User: The target is a glyoxalase/fosfomycin resistance/dioxygenase domain-containing protein from Pedobacter.

Target sequence: MSNVIRYASVYIQNETESISFYTQYLKFTFCENVKLGVDEEWWILRKDERAETGIILIKLSTKALSKSTLILHTHDCILAYCRLREAGATELSTPLYSSLGLSFSFYDPNGNKIMLLEERKYNDLEI

Starting nanobody, numbered sequentially: QVQLVESGGGLVQAGGSLRLSCVVSGSISSDDVMGWYRQAPGKQRELVAAITSEGYTAYVDSVKGRFTISKDNAKKTVYLQMNSLKPEDTADYFCNLDRRRRRRADVWGQGTQVTVSS

Folding the sequences together gives this model.
């Protein structure tokens, strides 16, 4: 038996605005709304119905203000940067090359940080 | 094997221009993406401009309108025309060959220093 990451979660204030952000900019699909008692509500997002992982947007009836960072995979960091800029996304950081690969960040409407990461681990010796 | 050699850096006054060149030796594919990155002391290497296999050019906001990336396929050379230079543009500039579509490691040049005096 092994544990795997099934969902990452972030806190939200407005479900309509937050769902729109994650579906329009990050191309997630809204899958399910779940109520967990009187104080907590979830919106479950996955890339598609077959995806093994996803994101849960959590709304609390109390005013929780904690911010999270999500690190998401992209197949093409430069293209993603350009497309997000064309779509009007703001506060995009400059794409940076690090030991993890090429990445940049921006923010959702709730102040959560989204990092898009393209890992660069290719090996010329295997060709 | 592929090697990249940058040239064209130097010292220039603010408002001035420089043209960087990167000559590719060895085999390249039409699927490869070429770009320019820069690194100032104590900072991470950051994208400046890229030109994709689809012919799409990309620029970071800080250089858009001032810098132009172009290529000459016959000479296997990529250029970065840098106009209206600012002291903030001071950095080592690196040419990059992105071979991810062929699932091969990036190739980097040795870098060329650009220093913009105020």
């Amino acid at each position: 038996m092994s544990n795997v990451i099934r969902y990452a979660s972030v806190y939200i204030q407005n479900e309509t605005e937050s769902i729109s952000f994650y579906t329009q900019y990050l191309k997630f699909t809204f899958c399910e709304n779940v109520k967990l008692g009187v104080d907590e509500e979830w919106w479950i997002l996955r890339k598609d119905e077959r995806a093994e992982t996803g994101i849960i947007l959590i709304k609390l009836s109390t005013k929780a203000l904690s911010k999270s960072t999500l690190i998401l995979h992209t197949h093409d960091c430069i293209l993603a940067y350009c497309r997000l800029r064309e779509a009007g996304a703001t506060e995009l950081s400059t794409p940076l090359y690090s030991s993890l690969g090429l990445s940049f960040s921006f923010y959702d409407p709730n102040g959560n940080k989204i990092m898009l990461l393209e890992e660069r681990k290719y090996n010329d010796l295997e060709i | 094997q592929v090697q990249l050699v940058e040239s064209g850096g130097g010292l220039v006054q603010a408002g001035g221009s420089l043209r960087l060149s990167c000559v590719v030796s060895g085999s390249i594919s039409s699927d490869d993406v070429m770009g320019w990155y820069r690194q100032a002391p104590g900072k991470q290497r950051e994208l400046v401009a890229a030109i994709t296999s689809e012919g799409y050019t990309a620029y970071v906001d800080s250089v858009k309108g001032r810098f132009t990336i172009s290529k000459d396929n016959a000479k296997k050379t990529v250029y970065l025309q840098m106009n209206s230079l600012k002291p903030e543009d001071t950095a080592d500039y690196f040419c990059n060959l992105d071979r991810r579509r062929r699932r091969r490691a990036d190739v980097w040049g040795q870098g060329t220093q650009v220093t913009v005096s105020s």

The structures here are computed rather than measured, so every effect on binding is a prediction.

Is binding preserved, improved or reduced after changing the binder's Asp98 to Asn?

Expert: Reduced, in the prediction. Asp98, in CDR3, forms a salt bridge with the target's Arg120 while sitting near the like-charged Glu118. The variant has no reliable docked arrangement, so in this setting the bridge may be worth more than relief from repulsion.

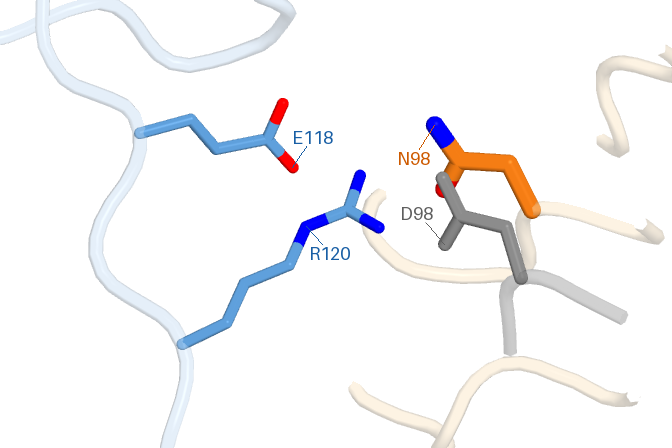
Asp98 to Asn near the target's Glu118 and Arg120, with the old side chain gray, the new one orange and target residues blue. Throughout, dashed lines are the polar contacts of just the one model drawn; some don't hold up in repeat predictions, and the text doesn't count them.

User: So if I introduce Arg103 to Tyr and Arg104 to Phe, does binding go down?

Expert: Yes, it is predicted to drop. In CDR3, Arg103 rests against the target's Tyr122, and Arg104 grazes Tyr122 and Asp124. The aromatic pair yields no trustworthy complex, leaving the cause unclear.

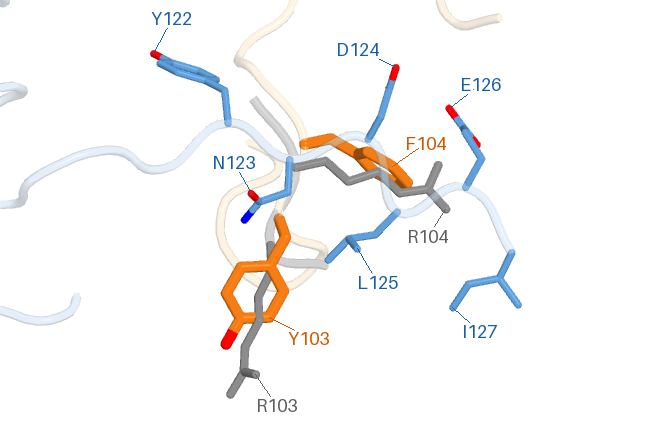
Arg103 to Tyr and Arg104 to Phe beside target residues Tyr122 through Ile127.

User: Would you keep or drop the variant with Arg99 to Val and Ala105 to Val?

Expert: Either way; predicted binding hardly shifts, so the starting design stays. Position 99 gives up a salt bridge to the target's Asp124, and position 105 trades a backbone hydrogen bond to that residue for packing. The binder's Asp98 and Asp106 gain packing against the target's Arg120, which may compensate.

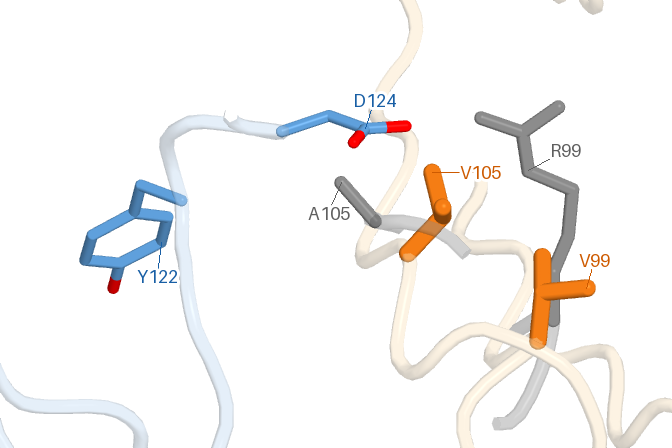
Arg99 to Val and Ala105 to Val, with the target's Tyr122 and Asp124.

User: Any binding benefit from Ala50 to Leu, Tyr59 to Leu and Arg104 to Val?

Expert: None. The combination is a predicted liability. In CDR2, Ala50 lies against the target's Ile78, and Tyr59's backbone hydrogen-bonds to the target's Arg85. No dependable binding mode emerges. Leucine might crowd Ile78, but no single edit can be blamed.

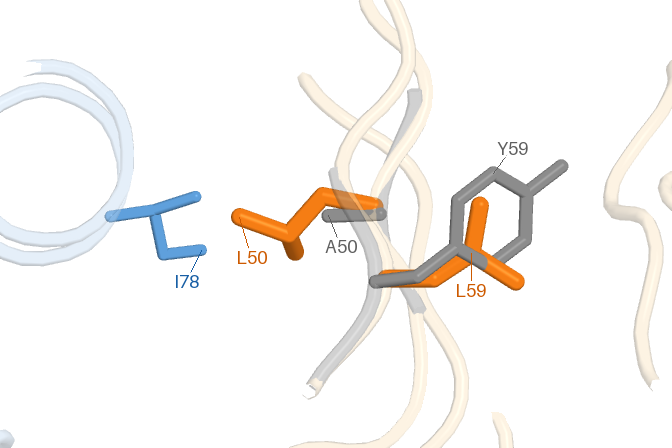
Ala50 to Leu and Tyr59 to Leu, overlaid on the earlier pose with the target's Ile78.

User: Is binding diminished in the variant with Tyr56 to Met and Arg100 to Lys?

Expert: No; it is predicted to be greatly enhanced, making this the best design so far. In CDR2, Tyr56 only skims the target's helix, whereas flexible Met56 settles against its Arg83 and Glu86. Lys100 retains a hydrogen bond to the target's His75 and a salt bridge to Glu118, though it loses the bridge to Asp76 and sits near positive Arg120. A closer helix fit may help, but the edits share the credit.

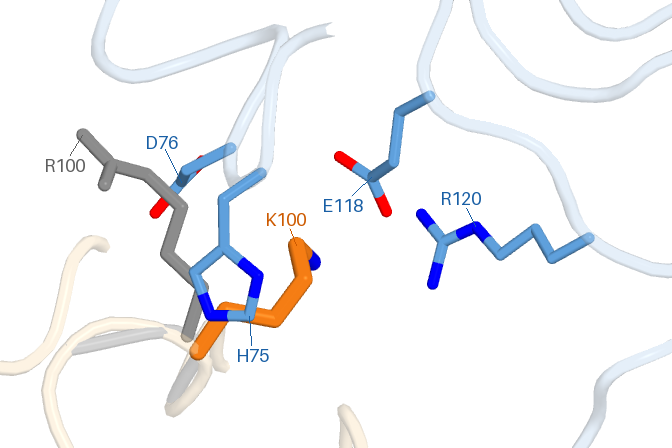
Arg100 to Lys among the target's His75, Asp76, Glu118 and Arg120.

User: Is binding preserved, improved or reduced following Val107 to Ile?

Expert: Predicted binding is reduced. Neither side chain at this CDR3 position holds a lasting contact with the target. The binder's Lys100 loses packing against the target's Glu118 while other contacts form, so any effect is probably indirect.

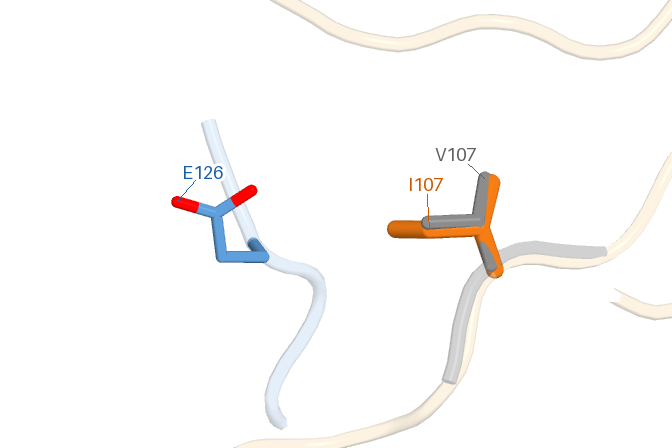
Val107 to Ile, shown with the target's Glu126.

User: If I introduce Ala50 to Met, Ala58 to Val and Asp98 to Ser, does binding go down?

Expert: Yes, the predicted drop is large. Ala50 lightly brushes the target's Ile78 and Cys82, Ala58 nestles against its Tyr81 and Cys82, and Asp98 now sits near its negative Asp76. The variant cannot be placed with confidence. Both larger residues tried at position 50 accompany this result, which hints at limited room, though neither comes alone.

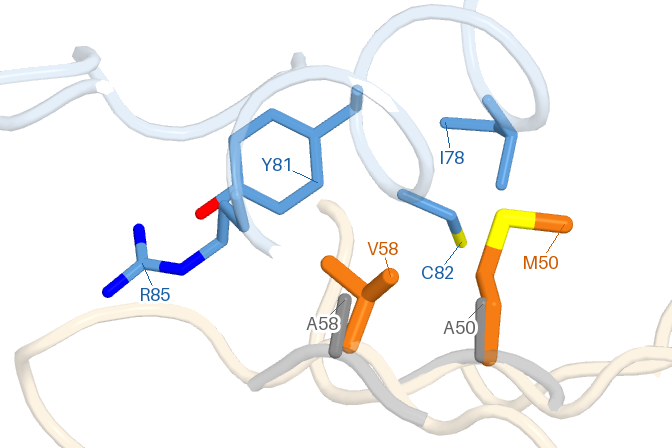
Ala50 to Met and Ala58 to Val, overlaid on the earlier pose with the target's Ile78, Tyr81, Cys82 and Arg85.

User: Would you keep or drop Asp98 to Asn, now alongside Met56 and Lys100?

Expert: Keep it; predicted binding improves, and this becomes the best design so far. Here Asp98 has no salt bridge to lose and faces repulsion from the target's Asp76. Neutral Asn98 hydrogen-bonds to the target's Tyr97, Glu118 and Arg120. An amide both donates and accepts hydrogen bonds, which plausibly suits these mixed charges. The same edit hurts the starting design, so its value depends on the surroundings.

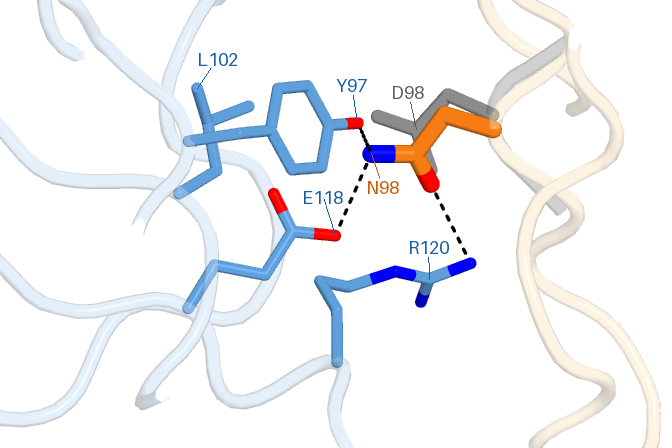
Asp98 to Asn among the target's Tyr97, Leu102, Glu118 and Arg120.

User: Any binding benefit from Arg103 to Lys and Asp106 to Glu?

Expert: None; the pair is predicted to hurt. Lys103 gains a backbone hydrogen bond with the target's Tyr122. Glu106 keeps the salt bridge to the target's Arg120 but loses the hydrogen bond to Tyr97. The binder's Asn96, Asn98 and Arg99 also lose hydrogen bonds to Tyr97 or Arg120, suggesting that the longer acid may disturb this network.

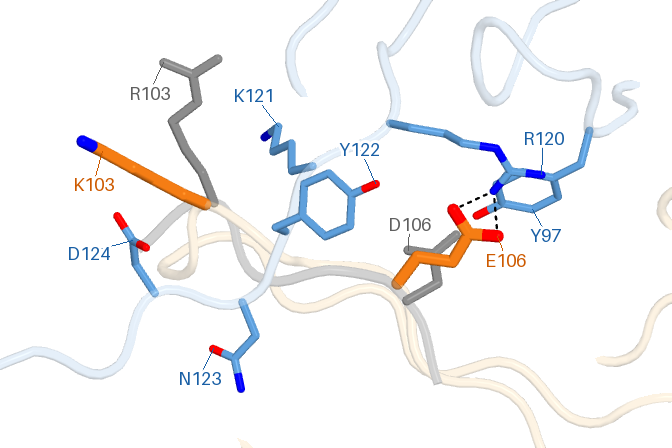
Arg103 to Lys and Asp106 to Glu, with the target's Tyr97 and Arg120 through Asp124.

User: Is binding diminished with Arg104 to Ser and Ala105 to Leu?

Expert: No, it is predicted to be undiminished but no better, so neither edit is carried forward. Position 104 hydrogen-bonds to the target's Arg120 through its backbone, which serine can do as well as arginine. Leu105 adds packing against the target's Lys121 and Asn123, without evident benefit.

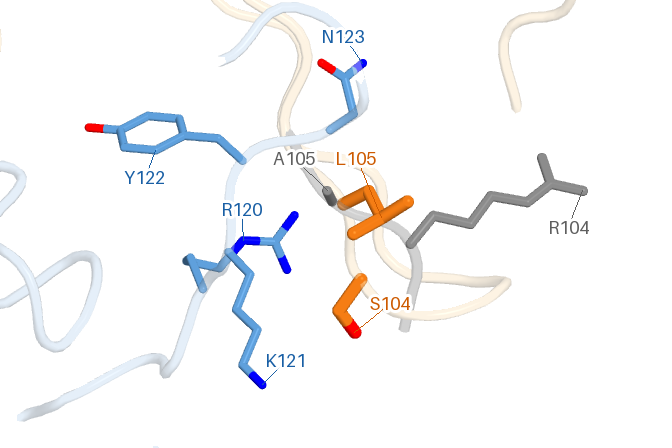
Arg104 to Ser and Ala105 to Leu beside target residues Arg120 through Asn123.

User: Is binding preserved, improved or reduced following Thr57 to Ile, Asn96 to Asp and Arg99 to Tyr?

Expert: Reduced, as modeled. Position 57 stays at the fringe of the target's Cys82. Asp96 exchanges contact with the target's Tyr97 for a salt bridge to Arg120, while Tyr99 loses a backbone hydrogen bond to Arg120. The binder's Asn98 also lets go of Tyr97, and Lys100 loses its hydrogen bond to the target's His75. The new bridge apparently cannot repay these losses.

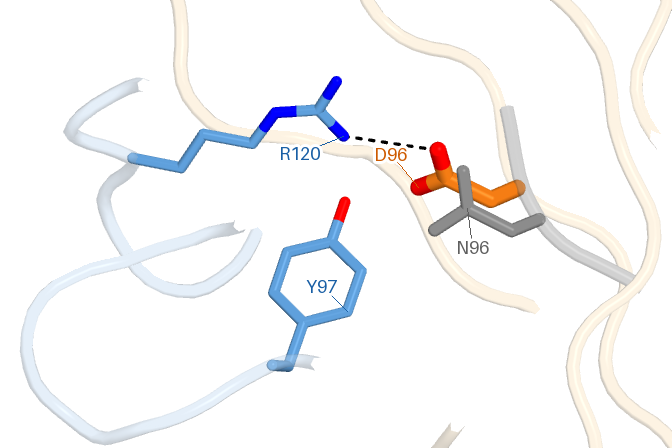
Asn96 to Asp, with the target's Tyr97 and Arg120.

User: So if I introduce Val33 to Thr, does binding go down?

Expert: Yes, it is expected to drop. Both versions of this CDR1 residue touch the target's Ile78, but threonine puts a hydroxyl in place of a methyl, probably a poorer match for that hydrocarbon surface. The binder's Asn98 and Lys100 also lose hydrogen bonds to the target's Arg120 and His75, respectively.

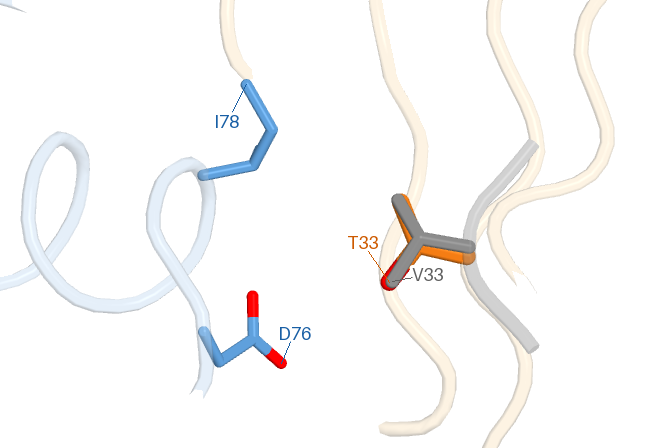
Val33 to Thr near the target's Asp76 and Ile78.

User: Would you keep or drop the variant with Ala58 to Val, Tyr59 to Asp and Arg104 to Lys?

Expert: Keep it; predicted binding improves, giving a new best design so far. Val58 reaches the target's Tyr81, where alanine only grazes Ile78 and Cys82. Asp59 preserves the backbone hydrogen bond to the target's Arg85, and its charge may complement that arginine. Lys104 loses the backbone bond to the target's Arg120, and some CDR2 packing disappears, so the contacts only partly explain the joint gain.

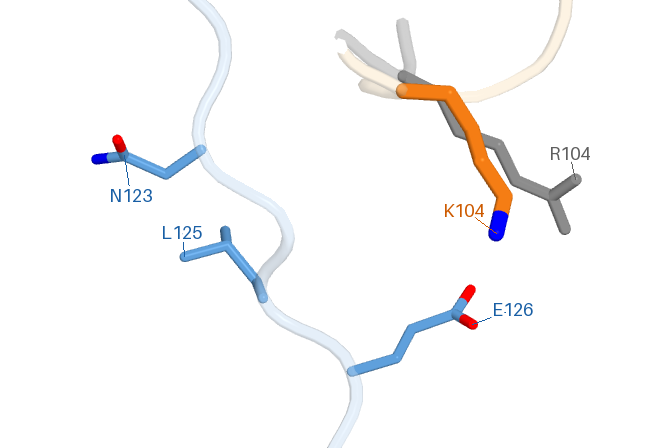
Arg104 to Lys near the target's Asn123, Leu125 and Glu126.

User: Any binding benefit from Lys100 to Tyr, Arg102 to Asp and Asp106 to Gln?

Expert: None. They are a large predicted liability. Tyr100 leans on the target's His75 but cannot replace lysine's salt bridges to Asp76 and Glu118. Gln106 has only a hydrogen bond and packing where aspartate bridges to the target's Arg120, and Asp102 makes no lasting contact. The binder shifts and loses framework contacts with the target's Thr94, Leu96 and Tyr97, possibly because its charged anchors are gone.

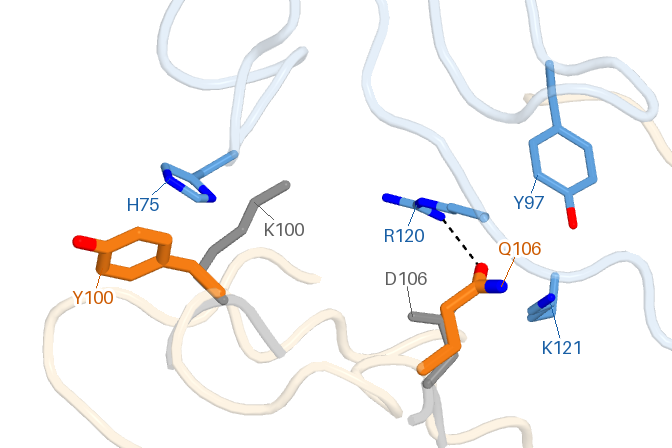
Lys100 to Tyr and Asp106 to Gln, with the target's His75, Tyr97, Arg120 and Lys121.

User: Is binding diminished with Asn96 to Asp, Arg103 to Trp and Asp106 to Glu?

Expert: Yes, greatly diminished in the prediction. Asp96 again pairs with the target's Arg120, while Glu106 leaves Arg120 and Tyr97 for Tyr122. Trp103 loses arginine's contact with Tyr122, and the binder's Asn98 loses its bond to Tyr97. The two acids may compete for one arginine, at the expense of contacts with Tyr97.

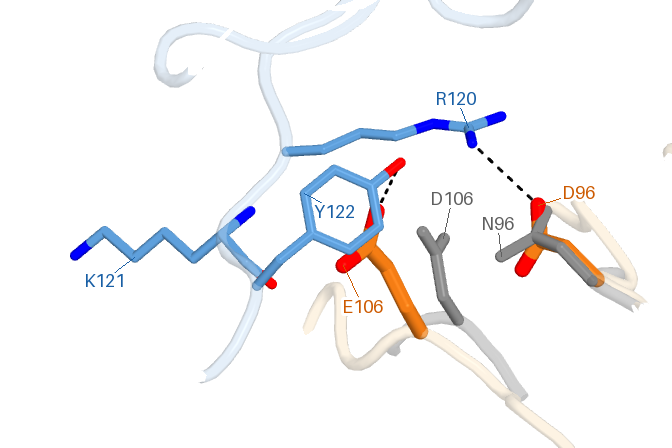
Asn96 to Asp and Asp106 to Glu beside the target's Arg120, Lys121 and Tyr122.

User: Is binding preserved, improved or reduced following Asn98 to Arg, Lys100 to Ser and Arg103 to Glu?

Expert: Sharply reduced, by prediction. Arg98 takes over Lys100's salt bridges to the target's Asp76 and Glu118, but gives up asparagine's hydrogen bonds and sits near positive Arg120. Ser100 makes little contact, and Glu103 leaves the target's Tyr122. The binder moves and again sheds framework contacts, suggesting that the charge's placement matters.

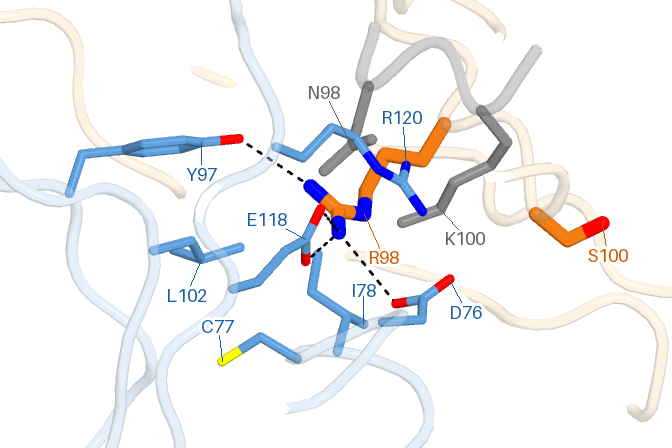
Asn98 to Arg and Lys100 to Ser, with target residues including Asp76, Tyr97, Glu118 and Arg120.

User: If I introduce Asp59 to Tyr and Asn98 to Thr, does binding go down?

Expert: Yes, predicted binding drops. Tyr59 keeps the backbone bond to the target's Arg85, but Thr98 only grazes Arg120, losing the hydrogen bonds to the target's Tyr97, Glu118 and Arg120. That loss is the likelier cause, though the edits come together.

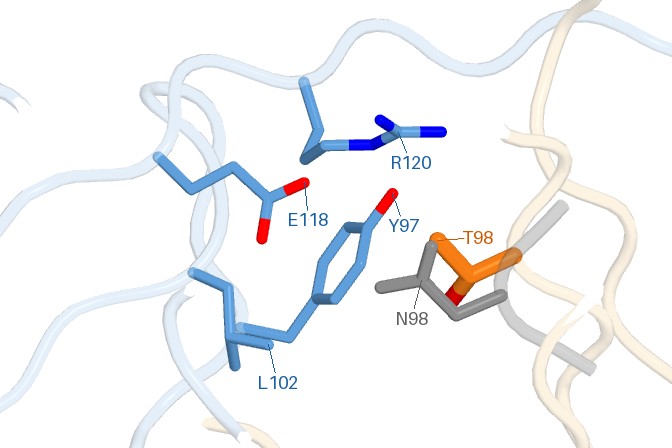
Asn98 to Thr among the target's Tyr97, Leu102, Glu118 and Arg120.

User: Which design is best overall, and what does this target want?

Expert: The best carries Tyr56 to Met, Ala58 to Val, Tyr59 to Asp, Asp98 to Asn, Arg100 to Lys and Arg104 to Lys. It is predicted to bind far better than the start, with a confidently modeled interface.

Final sequence: QVQLVESGGGLVQAGGSLRLSCVVSGSISSDDVMGWYRQAPGKQRELVAAITSEGMTVDVDSVKGRFTISKDNAKKTVYLQMNSLKPEDTADYFCNLNRKRRRKADVWGQGTQVTVSS

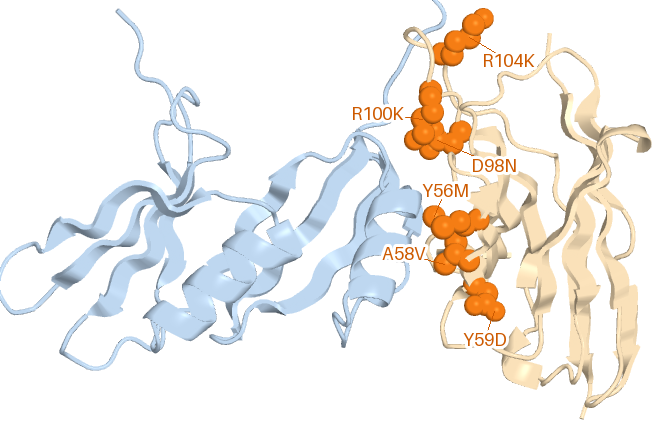
The final complex, with the target pale blue, the binder pale orange and changed side chains as orange spheres.

The predictions favor a precise polar network in CDR3: lysine at 100 for the target's Asp76 and Glu118, a short acid at 106 for its Arg120 and Tyr97, and neutral amides at 96 and 98, the latter once Met56 and Lys100 are present.

Along the target's helix, they favor nonpolar Val33 against Ile78, Met56 against Cys82 and Val58 against Tyr81, with the binder's Glu54 and Asp61 pairing with the target's Arg83 and Arg85. Framework residues 44 to 47 hold the target's Thr94 through Tyr97, partly through backbone hydrogen bonds, while the binder's Tyr37 and Trp108 lie against Tyr97. Binder positions 104 and 105 appear more tolerant.

The predictions disfavor threonine at 33 and isoleucine at 107. On evidence from combined edits only, they also argue against bulk at 50, an acid at 96, glutamate at 106, aromatics at 103 and removing the positive charge at 100.